# Side-chain preferences of an antibody Fv at the surface of a bacterial toxin

A lone tryptophan, set in a strand, is the most distinctive residue of a site that also presents phenylalanines, tyrosines and charges of both signs. The site belongs to the toxin component of a toxin-antitoxin system from Gammaproteobacteria, and the binder is an antibody Fv with a heavy and a light chain.

Target sequence: MPTVMFPYKTLLFEWDTDKYEKVREKHGIAFEEACSVFFDIYEITYADSRFDEMRYVTIGMSDLARLLVIAWTQRNENIRLITAMKAEKSHEQRYRR

Starting design: VH: QVQLVQSGAEVKKPGASVKVSCKASGYTFTDYDIHWVRQAPGQGLEWVGWIYPGEGQTFYAQKFRGRVTMTRDTSISTAYMELSRLRSDDTAVYYCARENFIGDVKTLDYWGRGTLVTVSS VL: QAVLTQPPSVSGAPGQRVTISCTGSSSNIGAGQIVHWYQQLPGTAPKLLIYGNNKRRSGVPDRFSGSKSGTSASLAITGLQAEDEADYYCQSKQLPSMSKVFGGGTQLTVL

Computed backbone of the complex, before any changes:
Amino acid sequence: MPTVMFPYKTLLFEWDTDKYEKVREKHGIAFEEACSVFFDIYEITYADSRFDEMRYVTIGMSDLARLLVIAWTQRNENIRLITAMKAEKSHEQRYRR
Amino acid sequence: QVQLVQSGAEVKKPGASVKVSCKASGYTFTDYDIHWVRQAPGQGLEWVGWIYPGEGQTFYAQKFRGRVTMTRDTSISTAYMELSRLRSDDTAVYYCARENFIGDVKTLDYWGRGTLVTVSS
Amino acid sequence: QAVLTQPPSVSGAPGQRVTISCTGSSSNIGAGQIVHWYQQLPGTAPKLLIYGNNKRRSGVPDRFSGSKSGTSASLAITGLQAEDEADYYCQSKQLPSMSKVFGGGTQLTVL
């Protein structure tokens, strides 16, 4: 299925349409909202080394004032979103320390 | 008072590895990220990466990915940075620094004195 | 080449005003990322001087000030004193990598 390209402020995001629909159904998070997390100056980004392709986890506040957890990878100059969900207690504790 | 005490100077040959330590005191070690920043002689500051001692999460600058490993031992409040496959342009002073909130902004508020690593044949 | 560009050196006489520029891009300062400034005295570790673009760390004289506009930041020092002779570094965050980036540094000489 096609990749969506989505400009947001100074960055270019992308995602797989089928994967996005599944994430939206499971977690109720729009990827358009998830893009805003990357501009949270308090975001925390760390590497997820479980995969051959380097993936990252970003914890941050969205423009709808929700704390989200975003899985992503870098493709050239783009941010490729993989999944997004609301933060759980452990993510909240890490973020608010 | 907050202190970050680093291990002593190291001399290594190209191809070797070095492991620098940073012992924290005066605060709760597991609550704050430790960043590593290096400075080659006569050059500027270069960010290497960070580790969160509470859970061991890391994040490395792309330039060092694959060669740097950051670890910690929470029982002795010590962070480590190991750099492998050393080459002469890795010669630098390596600093550790704590990231903390000042007001509502996170920044590097306390720095170690640095560890000189010299790589020469 | 540094992601954040600073002049390699600046100089001023005691009592004068000097400024140190930090030129970034739409991928860091221009993306709303915060700028911090560090002072490094000869032979010592860097220390935090200005944080959050324009806030002075406790103990820093009010003759030091920071500002940010567009894709650039600036450190100003008024009433220049001999003890201000040091290297100065700006620091921000680069997007999309989420990496910390330092400016190339500026050597301030007090004449």
């Amino acid at each position: 299925m096609p990749t969506v390209m989505f400009p947001y402020k100074t960055l270019l995001f992308e995602w797989d349409t089928d994967k996005y629909e599944k994430v939206r159904e499971k977690h109720g998070i729009a990827f358009e909202e998830a893009c805003s997390v990357f501009f949270d100056i308090y975001e925390i980004t760390y590497a997820d080394s479980r995969f051959d392709e380097m993936r990252y986890v970003t914890i941050g506040m969205s423009d709808l004032a929700r704390l989200l957890v975003i899985a992503w990878t870098q493709r050239n100059e783009n941010i490729r979103l993989i999944t997004a969900m609301k933060a759980e207690k452990s993510h909240e504790q890490r973020y608010r320390r | 008072q907050v202190q970050l005490v680093q291990s002593g100077a190291e001399v290594k040959k190209p191809g070797a590895s070095v492991k620098v330590s940073c012992k924290a005191s005066g605060y709760t070690f597991t609550d704050y990220d430790i960043h590593w920043v290096r400075q080659a002689p006569g050059q500027g500051l270069e960010w290497v990466g960070w580790i969160y001692p509470g859970e061991g999460q890391t994040f490395y600058a792309q330039k060092f990915r694959g060669r740097v490993t950051m670890t910690r031992d929470t029982s002795i409040s010590t962070a480590y940075m190991e750099l492998s496959r050393l080459r002469s342009d890795d010669t630098a002073v390596y600093y550790c620094a704590r990231e903390n909130f000042i007001g509502d902004v996170k920044t590097l508020d306390y720095w170690g004195r640095g560890t000189l690593v010299t790589v020469s044949s | 080449q540094a992601v954040l560009t600073q002049p390699p050196s600046v100089s001023g006489a005691p009592g004068q005003r000097v400024t140190i520029s930090c030129t970034g891009s739409s991928s860091n300062i221009g993306a709303g990322q915060i700028v911090h400034w560090y002072q490094q005295l000869p032979g010592t570790a860097p220390k935090l001087l200005i944080y959050g673009n324009n806030k002075r760390r406790s103990g820093v004289p009010d003759r030091f000030s920071g500002s940010k506009s567009g894709t650039s930041a600036s450190l100003a020092i008024t009433g220049l004193q001999a003890e201000d002779e040091a290297d100065y570094y700006c620091q921000s965050k680069q997007l999309p990598s989420m990496s910390k980036v330092f400016g190339g540094g500026t050597q301030l000489t007090v004449l």

Numbering is sequential along each chain and follows no antibody scheme. All structures and outcomes are computed, with each mutant judged on its predicted interface and none measured in an assay.

The tryptophan, target W72, initially meets light M98 of CDR-L3. In the same loop, light L95 and P96 cover target L11, and light K93 pairs with target E43. Heavy W50, Q57, T58 and F59 of CDR-H2 line the target strand from I44 to A47, while heavy D33 and Y52 engage target R94. Each mutant is compared with the working design, the best sequence up to that point.

## 1. Light M98->R

The substitution light M98->R makes the modelled interaction weaker, and methionine stays. Light M98 rests against target F38, E43, T45 and W72. Arginine keeps these neighbours and adds a salt bridge to E43, with hydrogen bonds to T45 and the backbone of F38. The added bonds evidently bring no net benefit, perhaps because they cannot repay the cost of stripping water from a charge held between aromatic rings.

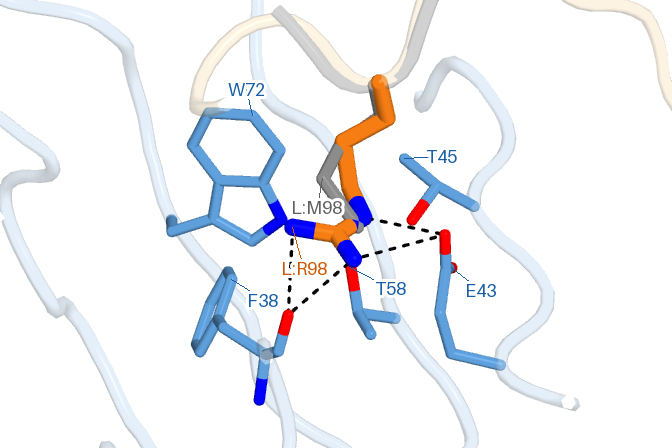
Light M98->R among target F38, E43, T45, T58 and W72, with the old side chain gray, the new one orange and the target residues blue. These views use one predicted model apiece and draw its polar contacts as dashes; the discussion ignores those that don't recur across predictions.

## 2. Light K93->M and P96->N

The mutant carrying light K93->M and P96->N scores below the working design and is discarded. Methionine gives up the salt bridge to target E43 and only grazes that residue. Asparagine hydrogen-bonds through its backbone to target Q74 but loses the proline's packing against target L11 and I79. Either loss could account for the decline, which comes despite new contacts elsewhere with target T10, F39 and Y56.

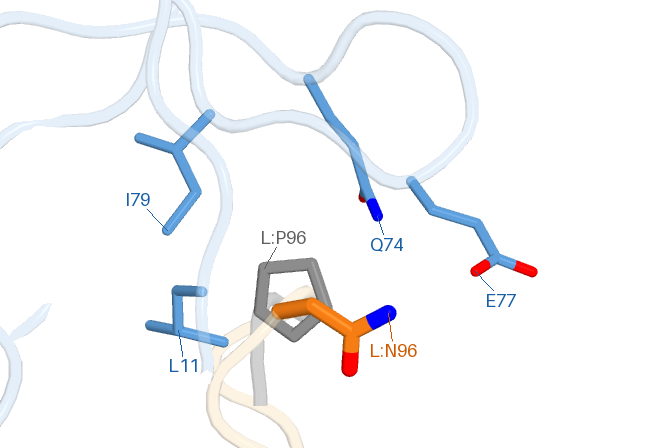
Light P96->N with target L11, Q74, E77 and I79.

## 3. Heavy T58->M and D104->V, light L95->I

Together, heavy T58->M, heavy D104->V and light L95->I are predicted to be harmful, and none is kept. Both heavy positions bond through their backbones, to target A47 and Y42 respectively, and both bonds survive. Isoleucine likewise inherits the leucine's contacts with target L11 and F39. The visible losses lie elsewhere, as light M98 leaves target W72 and heavy R65 leaves target M54. This suggests a small shift in fit that cannot be assigned to one substitution.

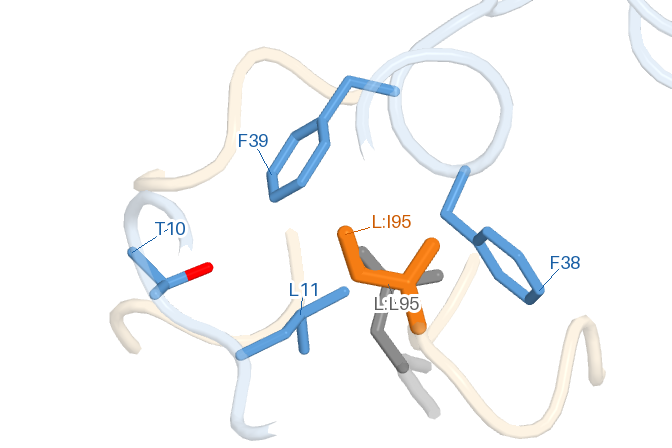
Light L95->I beside target T10, L11, F38 and F39.

## 4. Heavy T58->A, F59->Y and F101->Y

With heavy T58->A, F59->Y and F101->Y, the modelled interaction gets weaker, leaving the working design unchanged. Alanine preserves the backbone bond to target A47, and heavy Y59 still lies against target T45, Y46 and Y56. Heavy Y101 keeps target Y42 but trades target R97 for R96, whose backbone it hydrogen-bonds. The contacts with target W72 and M54 disappear again. The added hydroxyls may disturb the seating of the rings, although the alanine could also contribute.

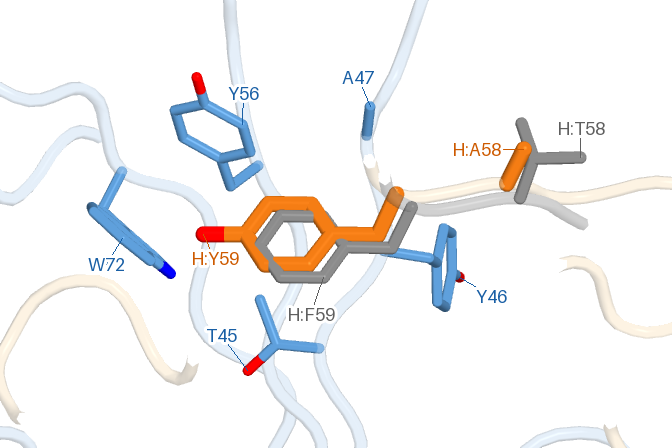
Heavy F59->Y and T58->A with target T45, Y46, A47, Y56 and W72.

## 5. Heavy Y52->F and T58->I

The mutant carrying heavy Y52->F and T58->I scores above the working design and replaces it. The contacts do not reveal why: phenylalanine lies against target R94 as tyrosine does, and isoleucine retains the backbone bond to target A47. Isoleucine is β-branched like threonine and may suit an extended backbone, while removing the ring's hydroxyl may ease its burial. Neither substitution is tested alone, so the gain belongs to the pair.

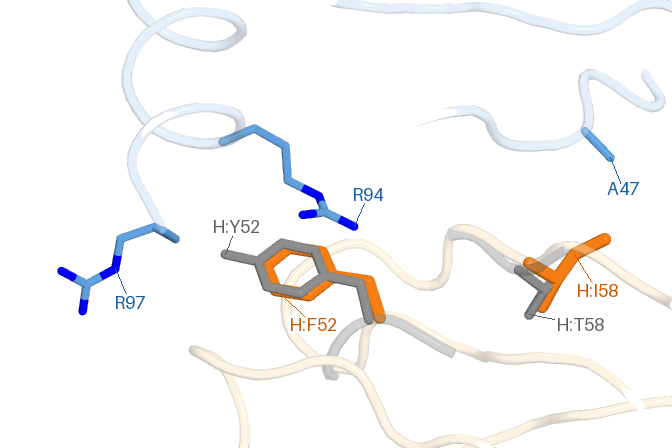
Heavy Y52->F and T58->I near target A47, R94 and R97.

## 6. Light P96->R

Light P96->R is predicted to be helpful and is carried forward. Where proline covers target L11 and I79, arginine reaches target E77 in a loop and forms a salt bridge, while its backbone bonds to target Q74. Light M98 meanwhile loses touch with target T45. The asparagine of mutant 2 also bonds to Q74, which makes the charge pair the likelier source of the gain. Arginine may fare better here than at light 98 because a loop leaves it more access to water.

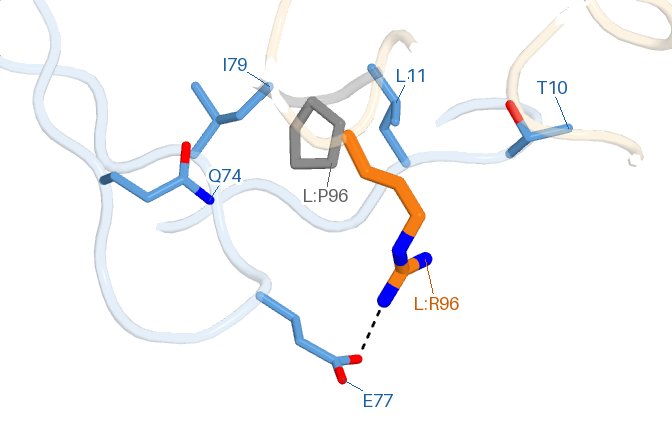
Light P96->R with target T10, L11, Q74, E77 and I79.

## 7. Light I34->P

Light I34->P is predicted to be harmless, scoring about level with the working design, which retains isoleucine. Both residues pack against target I41 from CDR-L1. The proline ring appears to supply enough nonpolar surface for this contact, and its constrained backbone carries no evident cost.

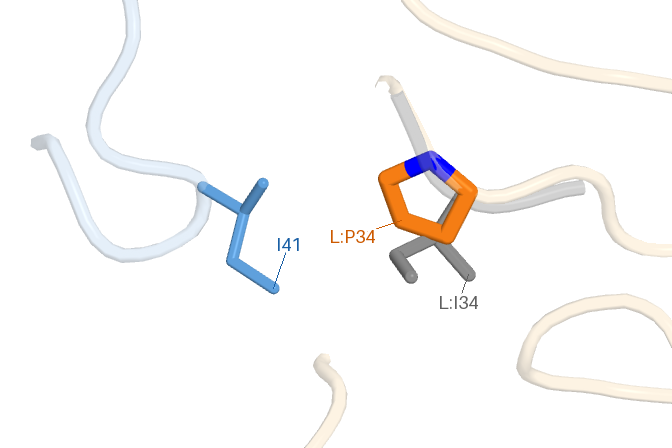
Light I34->P next to target I41.

## 8. Light L95->G and M98->R

Combining light L95->G with M98->R makes the modelled interaction far weaker, and the mutant is dropped. Glycine has no side chain to cover target L11 and F39 and makes no lasting contact. The Fv adopts a different pose, placing light R98 against target I44 and R97, where it bonds to the backbone of R97 but sits near its positive charge. Since this arginine is already unfavorable in mutant 1, the glycine's share is uncertain; removing both hydrophobic side chains plausibly unseats CDR-L3.

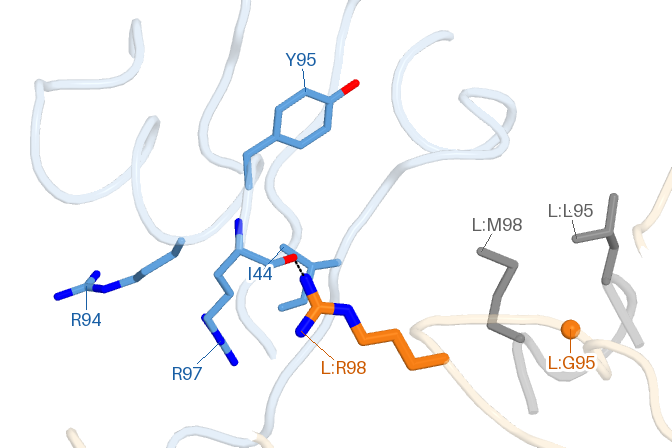
Light M98->R and L95->G with target I44, R94, Y95 and R97, the previous binder superposed on the mutant's pose.

## 9. Heavy I58->M, F59->S and F101->Q

The mutant with heavy I58->M, F59->S and F101->Q scores far below the working design and is set aside. The backbone bond to target A47 persists, but serine only brushes the strand, where heavy F59 covers target T45 and Y46 along with nearby Y56. Glutamine loses target Y42 and scarcely reaches target R97. The missing aromatic surfaces are the likeliest cause, though their separate contributions are unresolved.

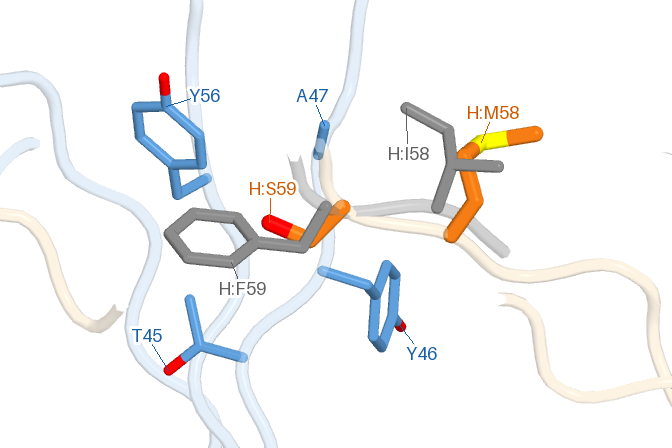
Heavy F59->S and I58->M alongside target T45, Y46, A47 and Y56.

## 10. Heavy F52->Q, light K93->H and L95->F

Heavy F52->Q, light K93->H and light L95->F are jointly predicted to be very harmful, so the working design stands. The mutant cannot be placed reliably on the target, and only the old contacts can be interpreted. The substitutions remove a ring from target R94 and R97, offer target E43 a mostly neutral histidine in place of lysine, and enlarge the side chain facing target L11 and F39. Lost packing, lost charge pairing and crowding are all possible causes.

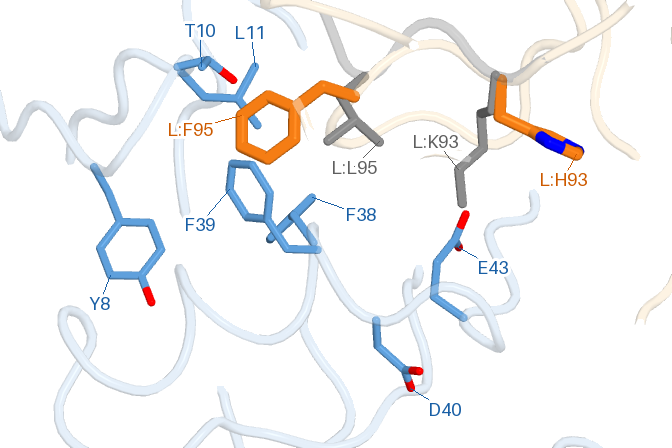
Light L95->F and K93->H, superposed on the working design's pose, with target Y8, T10, L11, F38, F39, D40 and E43.

## 11. Heavy N100->D

Heavy N100->D leaves the modelled interaction essentially unchanged and is not adopted. Neither residue makes a persistent contact with the target, which probably explains why an added negative charge matters so little, even within CDR-H3.

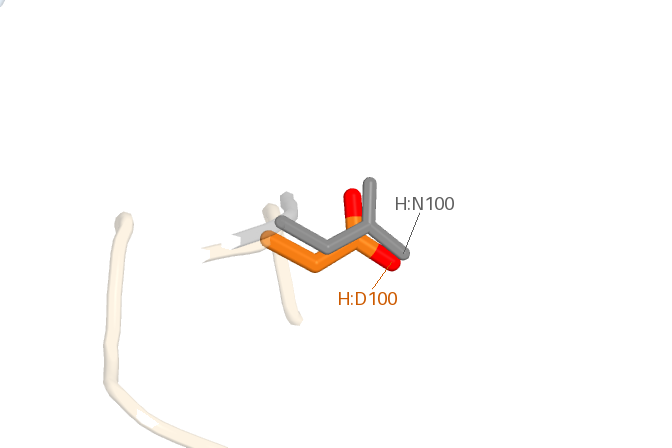
Heavy N100->D, with no target residue near enough to be drawn.

## 12. Light I34->P, L95->V and M98->F

With light I34->P, L95->V and M98->F, the modelled interaction gets stronger, and all three enter the working design. Proline keeps target I41, and valine keeps target L11 and F39. Phenylalanine retains target F38 and W72, leaves E43 and reaches T45 and I79, a largely nonpolar setting that should suit a ring. Light Q33 and R96 gain packing against target I41 and L11 respectively, while contacts with target T10 and M54 lapse. The proline is neutral alone in mutant 7, so the CDR-L3 substitutions are the probable source of the gain, although neither is isolated.

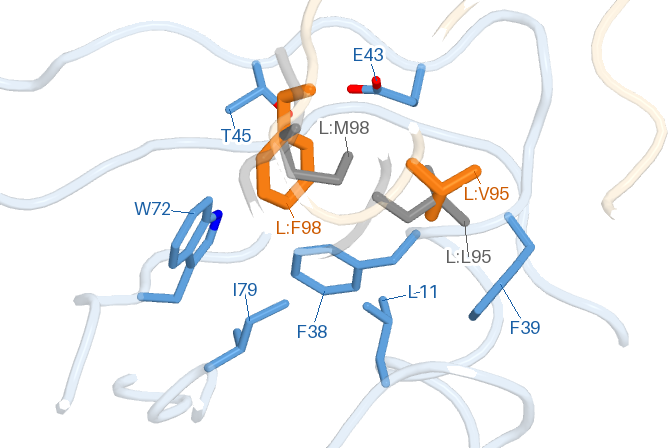
Light M98->F and L95->V among target L11, F38, F39, E43, T45, W72 and I79.

## 13. Heavy D104->G

The heavy D104->G mutant scores below the working design, and aspartate remains. Its backbone bond to target Y42 is intact, yet heavy F101 and K106 both lose their contacts with target R97. The flexibility of glycine may loosen CDR-H3, which would explain how a residue that bonds through its backbone can still depend on its side chain.

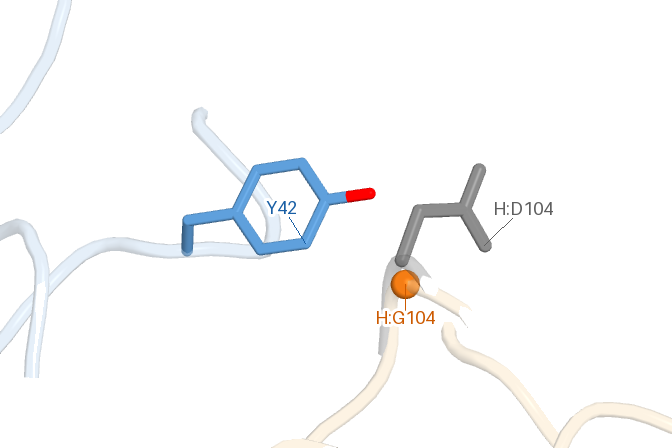
Heavy D104->G beside target Y42.

## 14. Heavy F52->Y and Q57->F, light R96->P

Heavy F52->Y, heavy Q57->F and light R96->P make the modelled interaction much weaker and are not retained. Proline packs against target L11, F38 and I79 but forfeits the salt bridge to target E77. Heavy F57 touches target Y46 and R94 without the glutamine's hydrogen bond. The neighbouring pairs also rearrange: heavy D33 and the ring at heavy 52 move from target R94 to R97, heavy E55 takes up R94, and heavy D31 loses R97. Two of the substitutions reverse changes from earlier gains, so the drop cannot be laid on heavy F57 alone.

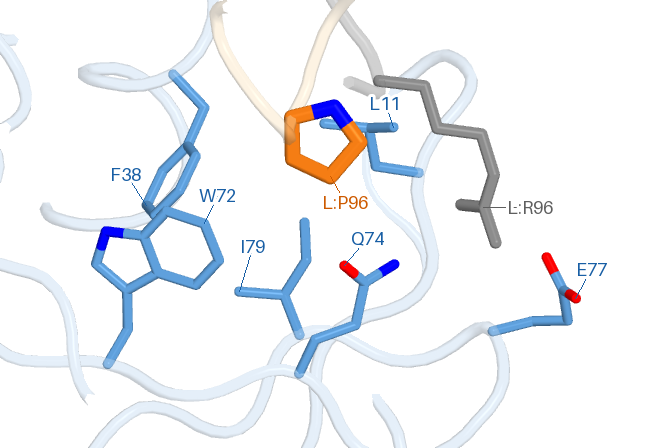
Light R96->P with target L11, F38, W72, Q74, E77 and I79.

## 15. Light G32->L and Q33->I

The pair light G32->L and Q33->I is predicted to be harmful and is rejected. Leucine, like glycine, hardly meets target I41, while isoleucine loses most of the glutamine's contact with it. The added hydrophobic surface thus appears to go unused, and replacing glycine may also strain CDR-L1.

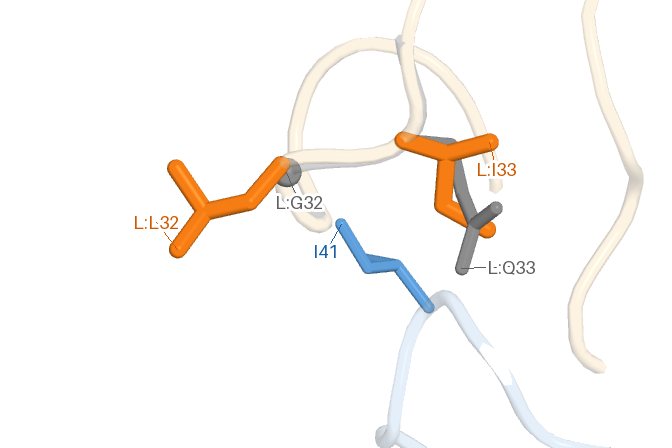
Light Q33->I and G32->L near target I41.

## The resulting design and the preferences of the site

Mutant 12 is the best design overall, scoring far above the start with a confidently predicted interface. It carries heavy Y52->F and T58->I, together with light I34->P, L95->V, P96->R and M98->F.

Final design: VH: QVQLVQSGAEVKKPGASVKVSCKASGYTFTDYDIHWVRQAPGQGLEWVGWIFPGEGQIFYAQKFRGRVTMTRDTSISTAYMELSRLRSDDTAVYYCARENFIGDVKTLDYWGRGTLVTVSS VL: QAVLTQPPSVSGAPGQRVTISCTGSSSNIGAGQPVHWYQQLPGTAPKLLIYGNNKRRSGVPDRFSGSKSGTSASLAITGLQAEDEADYYCQSKQVRSFSKVFGGGTQLTVL

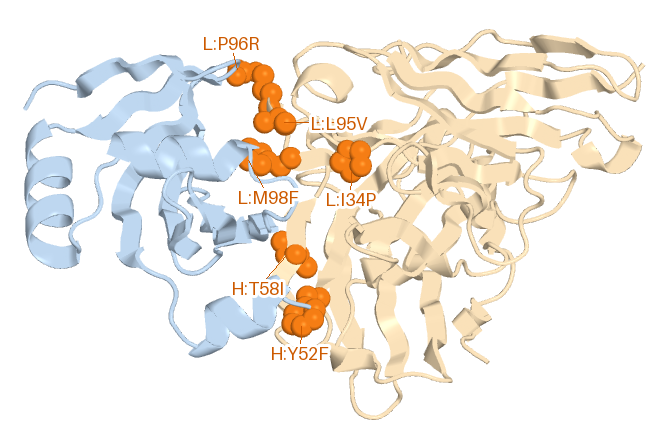
The whole final complex, with the target pale blue, the binder pale orange and the side chains that differ from the start as orange spheres.

On the light chain, the predictions favor a hydrophobic centre flanked by positive charges. A nonpolar side chain at light 98, phenylalanine in the best design, meets target F38 and W72, and a modest aliphatic one at light 95 covers target L11 and F39. Light K93 and R96 pair with target E43 and E77, the arginine being the only gain shown by a single substitution.

On the heavy chain, they favor phenylalanines at 52, 59 and 101, facing target R94, Y46 and Y42 respectively, with heavy D33 and Q57 as polar partners of R94 and heavy I58 bonded to the backbone of target A47. These preferences rest on combined substitutions or on contacts alone and are correspondingly less certain. Light 34 and heavy 100 tolerate the replacements tried.

The predictions disfavor arginine at light 98, glycine at heavy 104 and the hydrophobic pair tried at light 32 and 33. The largest predicted losses accompany combinations that strip CDR-L3 of its nonpolar side chains, remove the heavy-chain rings or disturb the salt bridges.